The target is Sigma-70, region 4 family, from Treponema primitia, and the binder is a 68-residue minibinder.

Target sequence: MEQKDKDEYKRYRDALKRIGQKKTLVLIDSHTMFRELFVSWLIKTGERLWQTYDFSSGSEKLAALFEKKPPDYILLRMDFDMKEALDFLSLIEKQNTKARTVVYSDNTDYTHVRAAYYGSSGGFLSTNETTKDILHCFSAVEYGNKYIDVHNAQKMADAAEKVKSLLKKEQEVFTLVQQGFSNAEMAAQLGIGKHSVENYLSALYTKFGVENRKNLETL
Starting binder sequence: SYSDDERSAGAYTPTPIVRALEKKGLPDPEDEFAALLKILRTGRKSREEHEKMSNEEKADLLVEVNRE

Folding the sequences together gives this model.
């Protein structure tokens, strides 16, 4: 870690320590080793900032904690199966309206990042970030902002600009591709021919500068 | 599929991986977690490969990565 990064890291940590009142932080992560090391770091870093609880998944104990000791911060790992993860995120946000929920994941595909960022009250954190970046996230969230790193923010902005330039049917096809629909499923869903789907896909490849459907699915 | 594992700042008990890291001379949670993030960021091990490793093997890798 360069001296500049060490100085910035300390500044964020010190700012967080000055908040005063001890908060409740809940971490929800099914990946055992990552959760254990993350919690160890959170407890050490947040010794005077928050009381940390961790869970591998939803449970009666988690629900009881939410009821008896509403969290101030929730850290939720969102894995690749987006439907279940988004439903759980929605439930958490509905039950904990005063909490700031940050979603984190090692999946930085555009659709995943967008869903996590807009679906959460605290934003999106990539597990590929440094501990300094994670502290920056906590600082931003404490001051009422949603967090997202510059790289993913730029990726989202670039994709949003390209989507705005698409014809309506192209936007519909793009959405279904991102959801994993086959060409036949897209044709059925949109009420158009399979040939038309192929033509829309070809236009999307050109407009996004990609070579194939897989590249388009994983922007 | 779920855990009732609850920990607080006043009741911290090191897990087996944390104890292994302390024994190998990497006791600082900052260094431990930073090394894990580096493994993931650089693609040194896939998640599947890492999950199959024993706690001793995981600790050895984290110590190695921290020294780099």
């Amino acid at each position: 870690m360069e001296q500049k990064d060490k100085d910035e890291y300390k500044r964020y940590r010190d700012a967080l320590k000055r908040i005063g009142q001890k908060k409740t932080l809940v971490l929800i992560d099914s990946h055992t080793m990552f959760r254990e090391l993350f919690v160890s770091w959170l407890i050490k870093t947040g010794e005077r900032l928050w009381q940390t609880y961790d869970f591998s998944s939803g449970s009666e104990k988690l629900a009881a904690l939410f009821e008896k000791k509403p969290p101030d911060y929730i850290l939720l790992r969102m894995d690749f199966d987006m439907k279940e993860a988004l439903d759980f995120l929605s439930l958490i946000e509905k039950q904990n309206t005063k909490a700031r929920t940050v979603v984190y994941s090692d999946n930085t595909d555009y659709t995943h990042v967008r869903a996590a960022y807009y679906g959460s009250s605290g934003g999106f954190l990539s597990t590929n970030e440094t501990t300094k970046d994670i502290l920056h996230c906590f600082s931003a969230v404490e001051y009422g902002n949603k967090y997202i790193d510059v790289h993913n923010a730029q990726k989202m902005a670039d994709a949003a600009e390209k989507v705005k330039s698409l014809l309506k049917k192209e936007q519909e096809v793009f959405t279904l591709v991102q959801q994993g629909f086959s060409n036949a499923e897209m044709a059925a869903q949109l009420g158009i021919g399979k040939h038309s789907v192929e033509n829309y896909l070809s236009a999307l490849y050109t407009k996004f500068g990609v070579e194939n459907r897989k590249n388009l699915e994983t922007l | 599929s779920y855990s009732d594992d609850e920990r607080s700042a006043g009741a911290y008990t090191p897990t087996p991986i944390v104890r292994a890291l302390e024994k190998k001379g990497l006791p600082d949670p900052e260094d431990e977690f930073a090394a894990l993030l580096k493994i993931l960021r650089t693609g040194r091990k896939s998640r599947e490969e890492h999950e199959k490793m024993s706690n001793e093997e995981k600790a050895d890798l984290l110590v190695e990565v921290n020294r780099e």

Every structure and every binding outcome below is computed; none has been measured in a laboratory.

Q: Serine 3 sits in the loop at the front of the binder. The first variant carries S3A, which trades a small polar side chain for a smaller, nonpolar one. Where does computed binding go?

A: It stays level, so the starting design remains the parent. S3 only grazes F55 and S56 of the target, and A3 has no lasting contact with it at all. A side chain that does so little probably has little to lose.

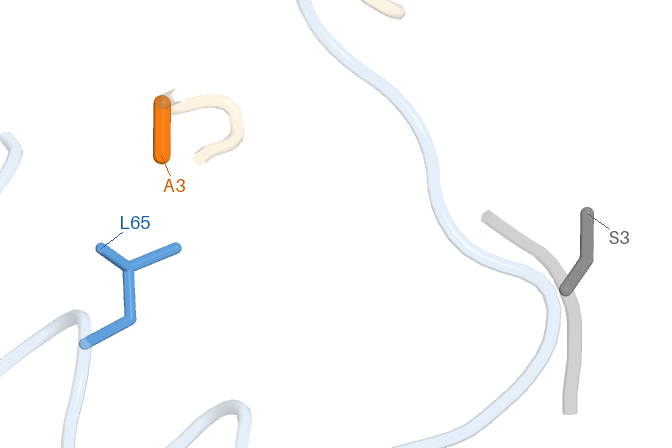
S3A, with the old binder laid onto the new pose: the old side chain is gray, the new one orange and target residue L65 blue. Only one of the repeated predictions is pictured each time, with dashes for its possible hydrogen bonds; only those that persist from model to model count as bonds in the text.

Q: Next comes R47F, on the binder's helix 3. A long, positively charged side chain becomes a flat aromatic one. Does the interface notice?

A: Computed binding barely moves, and the parent is kept. R47 hydrogen-bonds to target H31 and forms a salt bridge with target D106, though it also lies near the like-charged R77. F47 gives up the hydrogen bond and the salt bridge but rests against H31, F34, R77 and D106. Perhaps the new aromatic contacts make up for the lost charge pairing.

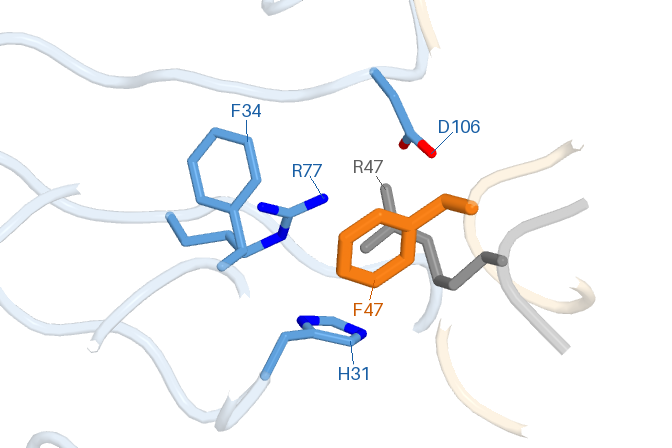
R47F beside target residues H31, F34, R77 and D106.

Q: Phenylalanine 33 lies on helix 2 of the binder. What if it becomes a lysine, F33K?

A: Computed binding goes down by a wide margin, and the parent stands. In the parent, F33 is surrounded by target residues F34, L37, F38, W41, T131 and I134, most of them hydrophobic. The variant's predicted pose is too uncertain for its contacts to be read. The likely reason is that a charged side chain is a poor match for such greasy surroundings.

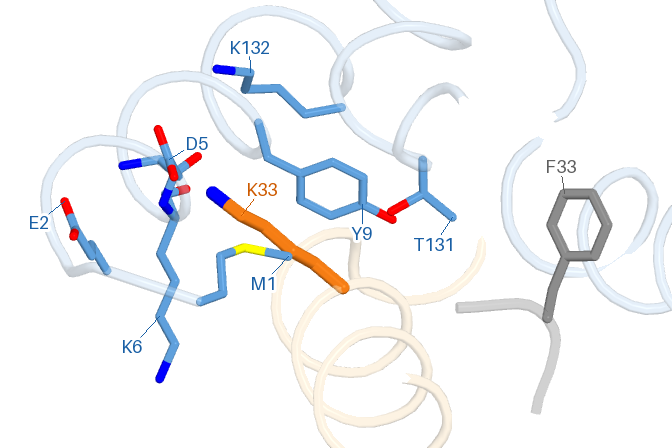
F33K, with the variant laid onto the earlier design's pose, and target residues M1, E2, D5, K6, Y9, T131 and K132.

Q: Further along helix 2 is leucine 40. The mutation L40Q keeps a medium-sized side chain but makes it polar. Up or down?

A: Up: computed binding improves clearly, and this variant becomes the parent, carrying L40Q forward. L40 rests on target F34. Q40 has only light contact with F34, D106, T127 and N128, while I17 of the binder loses its contact with target M33. The gain therefore doesn't come from a larger set of firm contacts. One inference is that a greasy leucine suits this partly polar neighborhood badly.

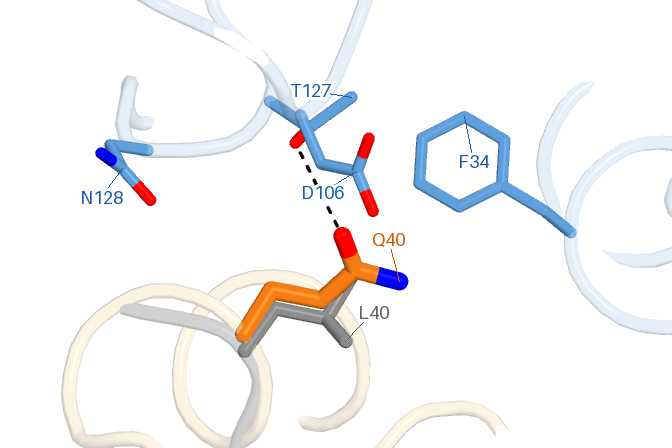
L40Q beside target residues F34, D106, T127 and N128.

Q: Now two mutations arrive together, D5L + F33M. One puts a hydrophobic side chain in the front loop; the other swaps an aromatic ring on helix 2 for a flexible, still hydrophobic chain. What does the pair do?

A: Computed binding goes down, and the parent is unchanged. L5 gains contacts with target F55, K61, L62 and L65, where D5 only brushed K61. M33 still touches F34, F38, W41 and T131 but loses L37 and I134. The binder also shifts in its pose: T15 no longer hydrogen-bonds to target E36, and E30 leaves W41, although R41 gains a hydrogen bond to the backbone of E129. The lost contacts at position 33 may contribute, but the two mutations can't be separated here.

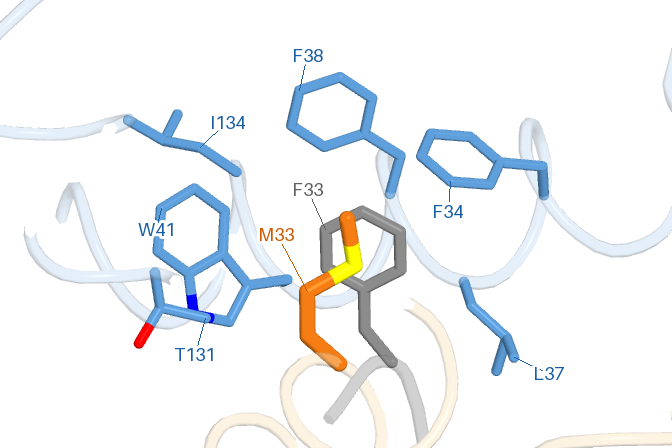
F33M, from the variant D5L + F33M, beside target residues F34, L37, F38, W41, T131 and I134.

Q: D5L returns with a different partner in D5L + L37R. Binder residue L37 is on helix 2, and the mutation gives it a long, charged side chain. How does this variant fare?

A: Computed binding goes down sharply, so the parent stays. The binder's L37 touches target F34, T130 and T131; R37 touches only N128. L5 picks up F55 and L65, and Y2 gains V26, Y53 and F55. Meanwhile the pose shifts, and both T15's hydrogen bond to E36 and D28's salt bridge with K44 disappear. Putting a charge where a hydrophobic side chain met F34 is a plausible cause, but D5L came along too, so the blame can't be assigned.

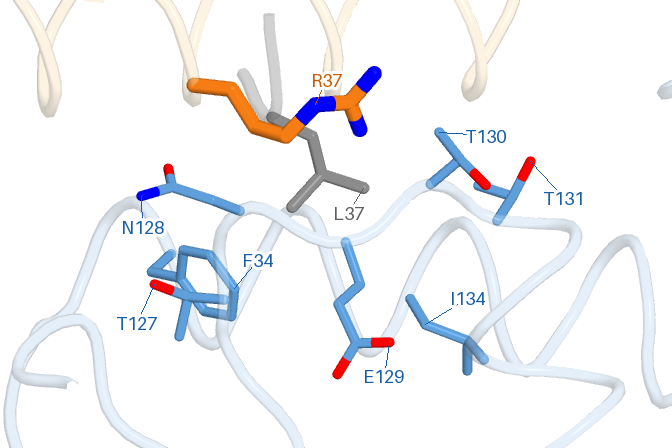
L37R, from the variant D5L + L37R, beside target residues F34, T127, N128, E129, T130, T131 and I134.

Q: Glutamate 32, also on helix 2, becomes methionine in E32M. A negative charge gives way to a hydrophobic chain. What is the effect?

A: A clear rise in computed binding. E32M joins L40Q in the new parent. E32 comes only loosely near target L37 and S40, whereas M32 settles against L37. A hydrophobic side chain is probably a better companion for that leucine than a charged one.

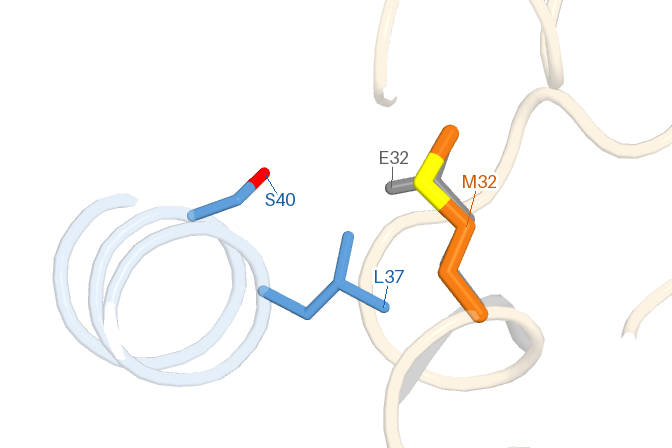
E32M beside target residues L37 and S40.

Q: The next variant trims a side chain on helix 2: L36A. Can the interface spare the bulk?

A: It can, by this prediction: computed binding goes up again, and L36A is carried forward. A36 still touches the same target residues as L36 did, F34 and L37. Around it, the binder's L37 trades T131 for I134, Q40 gains a hydrogen bond to R77, and R47 reaches S30 but gives up its salt bridge with D106. The smaller side chain may simply fit better, though these mixed changes don't settle the matter.

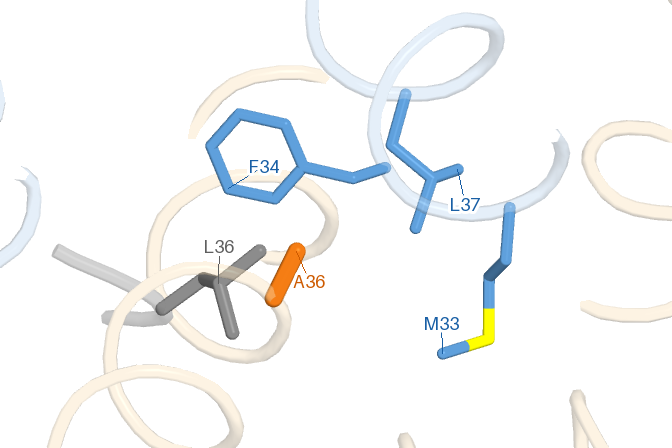
L36A beside target residues M33, F34 and L37.

Q: D5Q changes the front loop, removing a negative charge while keeping the side chain polar. Does that matter to the current parent?

A: Computed binding holds steady, and the parent keeps D5. Neither D5 nor Q5 has a lasting contact with the target, which fits the flat result.

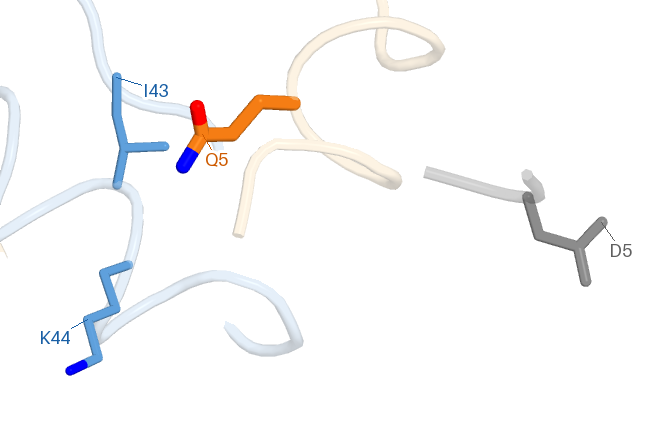
D5Q, with the old binder laid onto the new pose, and target residues I43 and K44.

Q: Position 40 on helix 2 comes up again, this time as Q40A. The polar glutamine is cut back to a small methyl group. What follows?

A: Hardly any change in computed binding; the parent retains Q40. Q40 touches target F34 and T127 and hydrogen-bonds to R77, while A40 keeps only T127. The binder's I17 regains contact with M33, which may offset part of the loss. Since alanine does about as well as glutamine, the hydrogen bond to R77 doesn't appear essential.

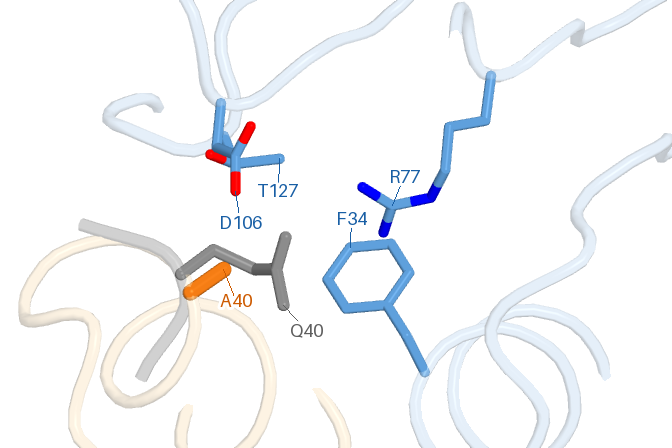
Q40A beside target residues F34, R77, D106 and T127.

Q: What if serine 3, in the front loop, becomes a large aromatic residue, S3Y?

A: Computed binding is essentially the same, and S3 remains in the parent. Even with its added size, Y3 makes no lasting contact with the target, and neither does S3. The position seems to lie outside the working interface.

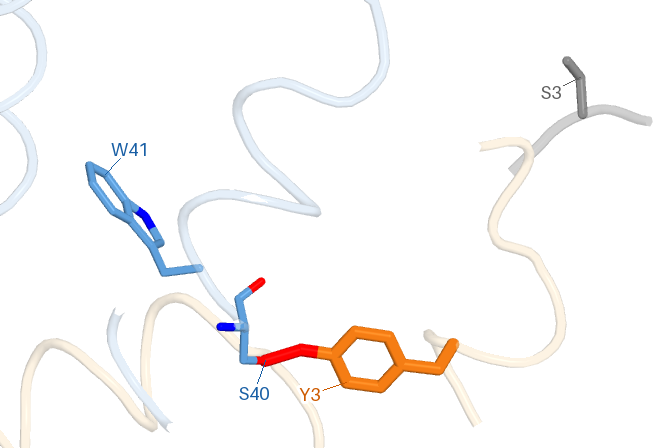
S3Y, with the old binder laid onto the new pose, and target residues S40 and W41.

Q: Another pair: Y2F + I17L. The first removes a hydroxyl group in the front loop; the second exchanges one branched hydrophobic side chain for another on helix 1. Which way does the balance tip?

A: Computed binding goes up, and both mutations enter the parent. I17 touches target E36, while L17 turns to M33 and L37, two hydrophobic residues. Position 2 has no lasting contact with the target before or after. The contacts therefore point towards I17L, but no variant tests either mutation alone, so the credit stays shared.

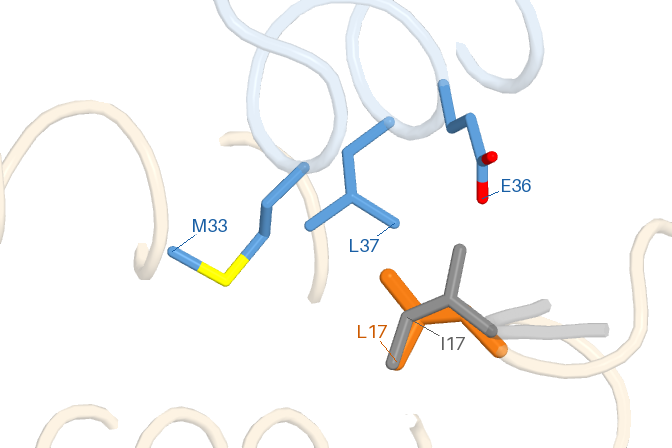
I17L, from the variant Y2F + I17L, beside target residues M33, E36 and L37.

Q: Leucine 62 is on helix 4, near the binder's far end. The mutation is L62P. What becomes of the design?

A: Computed binding drops steeply, and the parent is retained. L62 rests on target M33 and L37. With P62 the predicted pose is no longer trustworthy, so there are no new contacts to interpret. Proline fits poorly inside a helix, and disruption of helix 4 is the likeliest explanation.

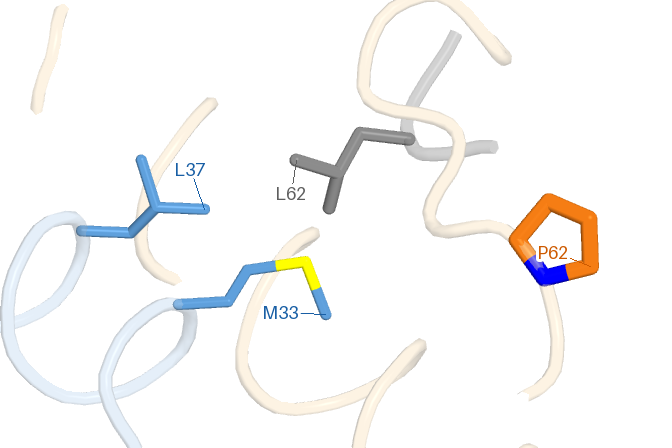
L62P, with the variant laid onto the earlier design's pose, and target residues M33 and L37.

Q: Arginine 7 is in the front loop. R7S removes its positive charge and most of its length. Is anything lost?

A: Nothing appreciable: computed binding is level with the parent, which keeps R7. In the starting design R7 paired with target D54, but in the current parent it has no lasting contact with the target, and S7 has none either.

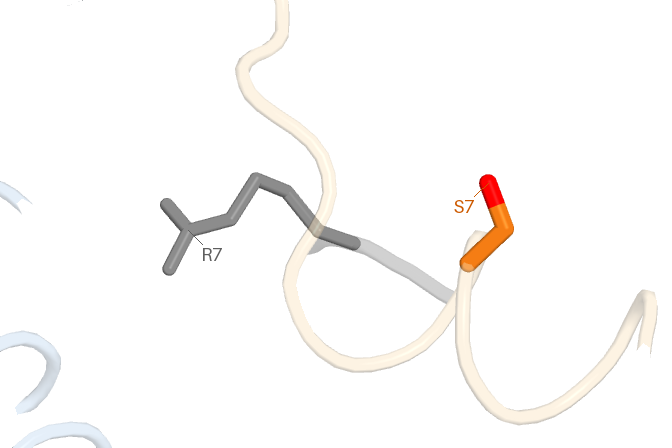
R7S, with the old binder laid onto the new pose; no target residue is close enough to be drawn.

Q: R41S makes a similar exchange on helix 2, a long, charged side chain for a short, polar one. What does the prediction say?

A: Again there is no real difference in computed binding, and R41 stays in the parent. Both R41 and S41 touch target N128. The arginine's charge and extra length seem to add little here.

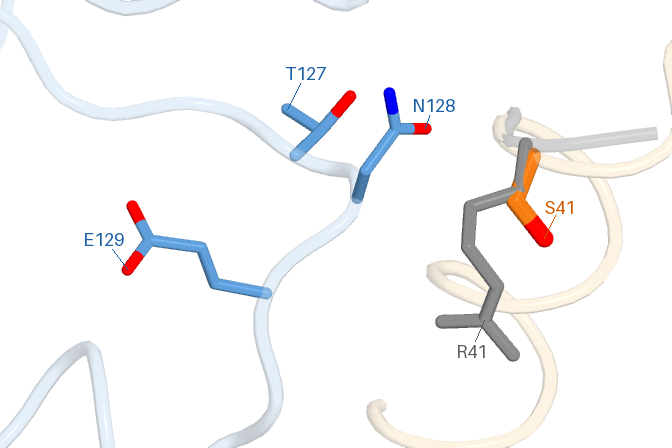
R41S beside target residues T127, N128 and E129.

Q: Position 7 is tried once more, now with its charge reversed from positive to negative: R7E. Does the sign matter?

A: Apparently not. Computed binding remains where it was, and so does the parent. E7, like R7, finds no lasting partner on the target, so the reversed charge has little to act on.

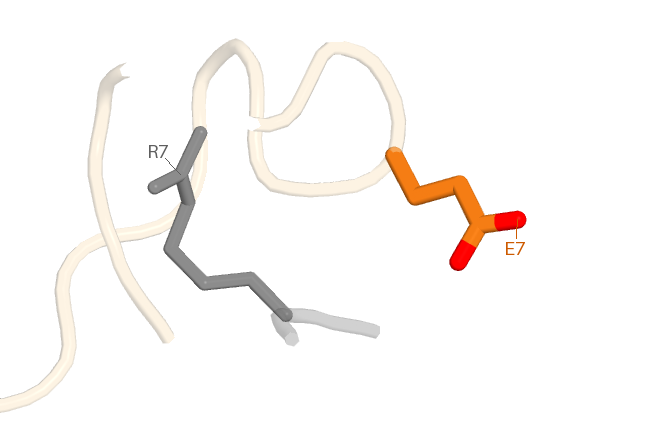
R7E, with the old binder laid onto the new pose; no target residue is close enough to be drawn.

Q: The last variant goes back to phenylalanine 33 on helix 2 and replaces the ring with a small polar side chain, F33S. What happens?

A: Computed binding goes down by a large amount, and the parent survives. F33 again sits among target F34, L37, F38, W41, T131 and I134, and the variant has no pose reliable enough to show what S33 touches. Serine is probably too small and too polar to replace the ring in that setting.

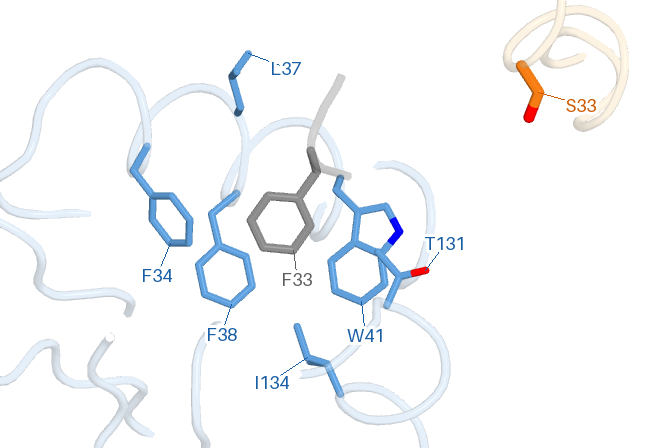
F33S, with the variant laid onto the earlier design's pose, and target residues F34, L37, F38, W41, T131 and I134.

The surviving parent is the best design of the run. It carries Y2F + I17L + E32M + L36A + L40Q, and its computed binding is far above that of the starting design.

Final binder sequence: SFSDDERSAGAYTPTPLVRALEKKGLPDPEDMFAAALKIQRTGRKSREEHEKMSNEEKADLLVEVNRE

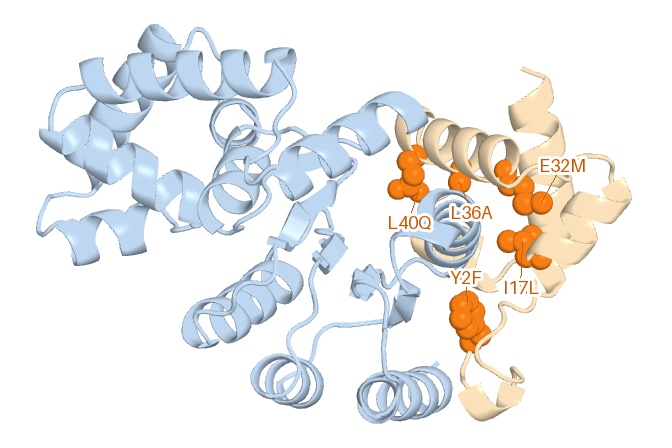
The whole final complex, with the target pale blue, the binder pale orange and the side chains that differ from the start shown as orange spheres.

Q: What, then, does this target want from a binder?

A: The predictions favor a hydrophobic face centered on helix 2. Its anchor is an aromatic residue at position 33, set among target F34, L37, F38, W41, T131 and I134. Lysine and serine there cost a great deal, and methionine also came out worse, though only alongside D5L. Nearby, methionine is favored over glutamate at position 32, against target L37, and small alanine over leucine at position 36. At position 40, glutamine or alanine is preferred to leucine, so more grease isn't always better.

Support comes from helices 1 and 4. Leucine at position 17 meets target M33 and L37 in the best design, but its benefit was seen only together with Y2F. Leucine at position 62 touches the same two target residues, and proline there should be avoided. At position 37 a hydrophobic residue looks safer than arginine, with the caution that arginine was tried only beside D5L.

Polar contacts frame this core: T15 with target E36, D28 with K44, and E30 with T131. None of the three was mutated, so their worth is untested. Elsewhere there is freedom. Positions 3 and 7 accepted every change tried, position 5 accepted glutamine, and positions 41 and 47 each tolerated the loss of their arginine. The predictions favor protecting the hydrophobic core first and using such tolerant positions for other needs.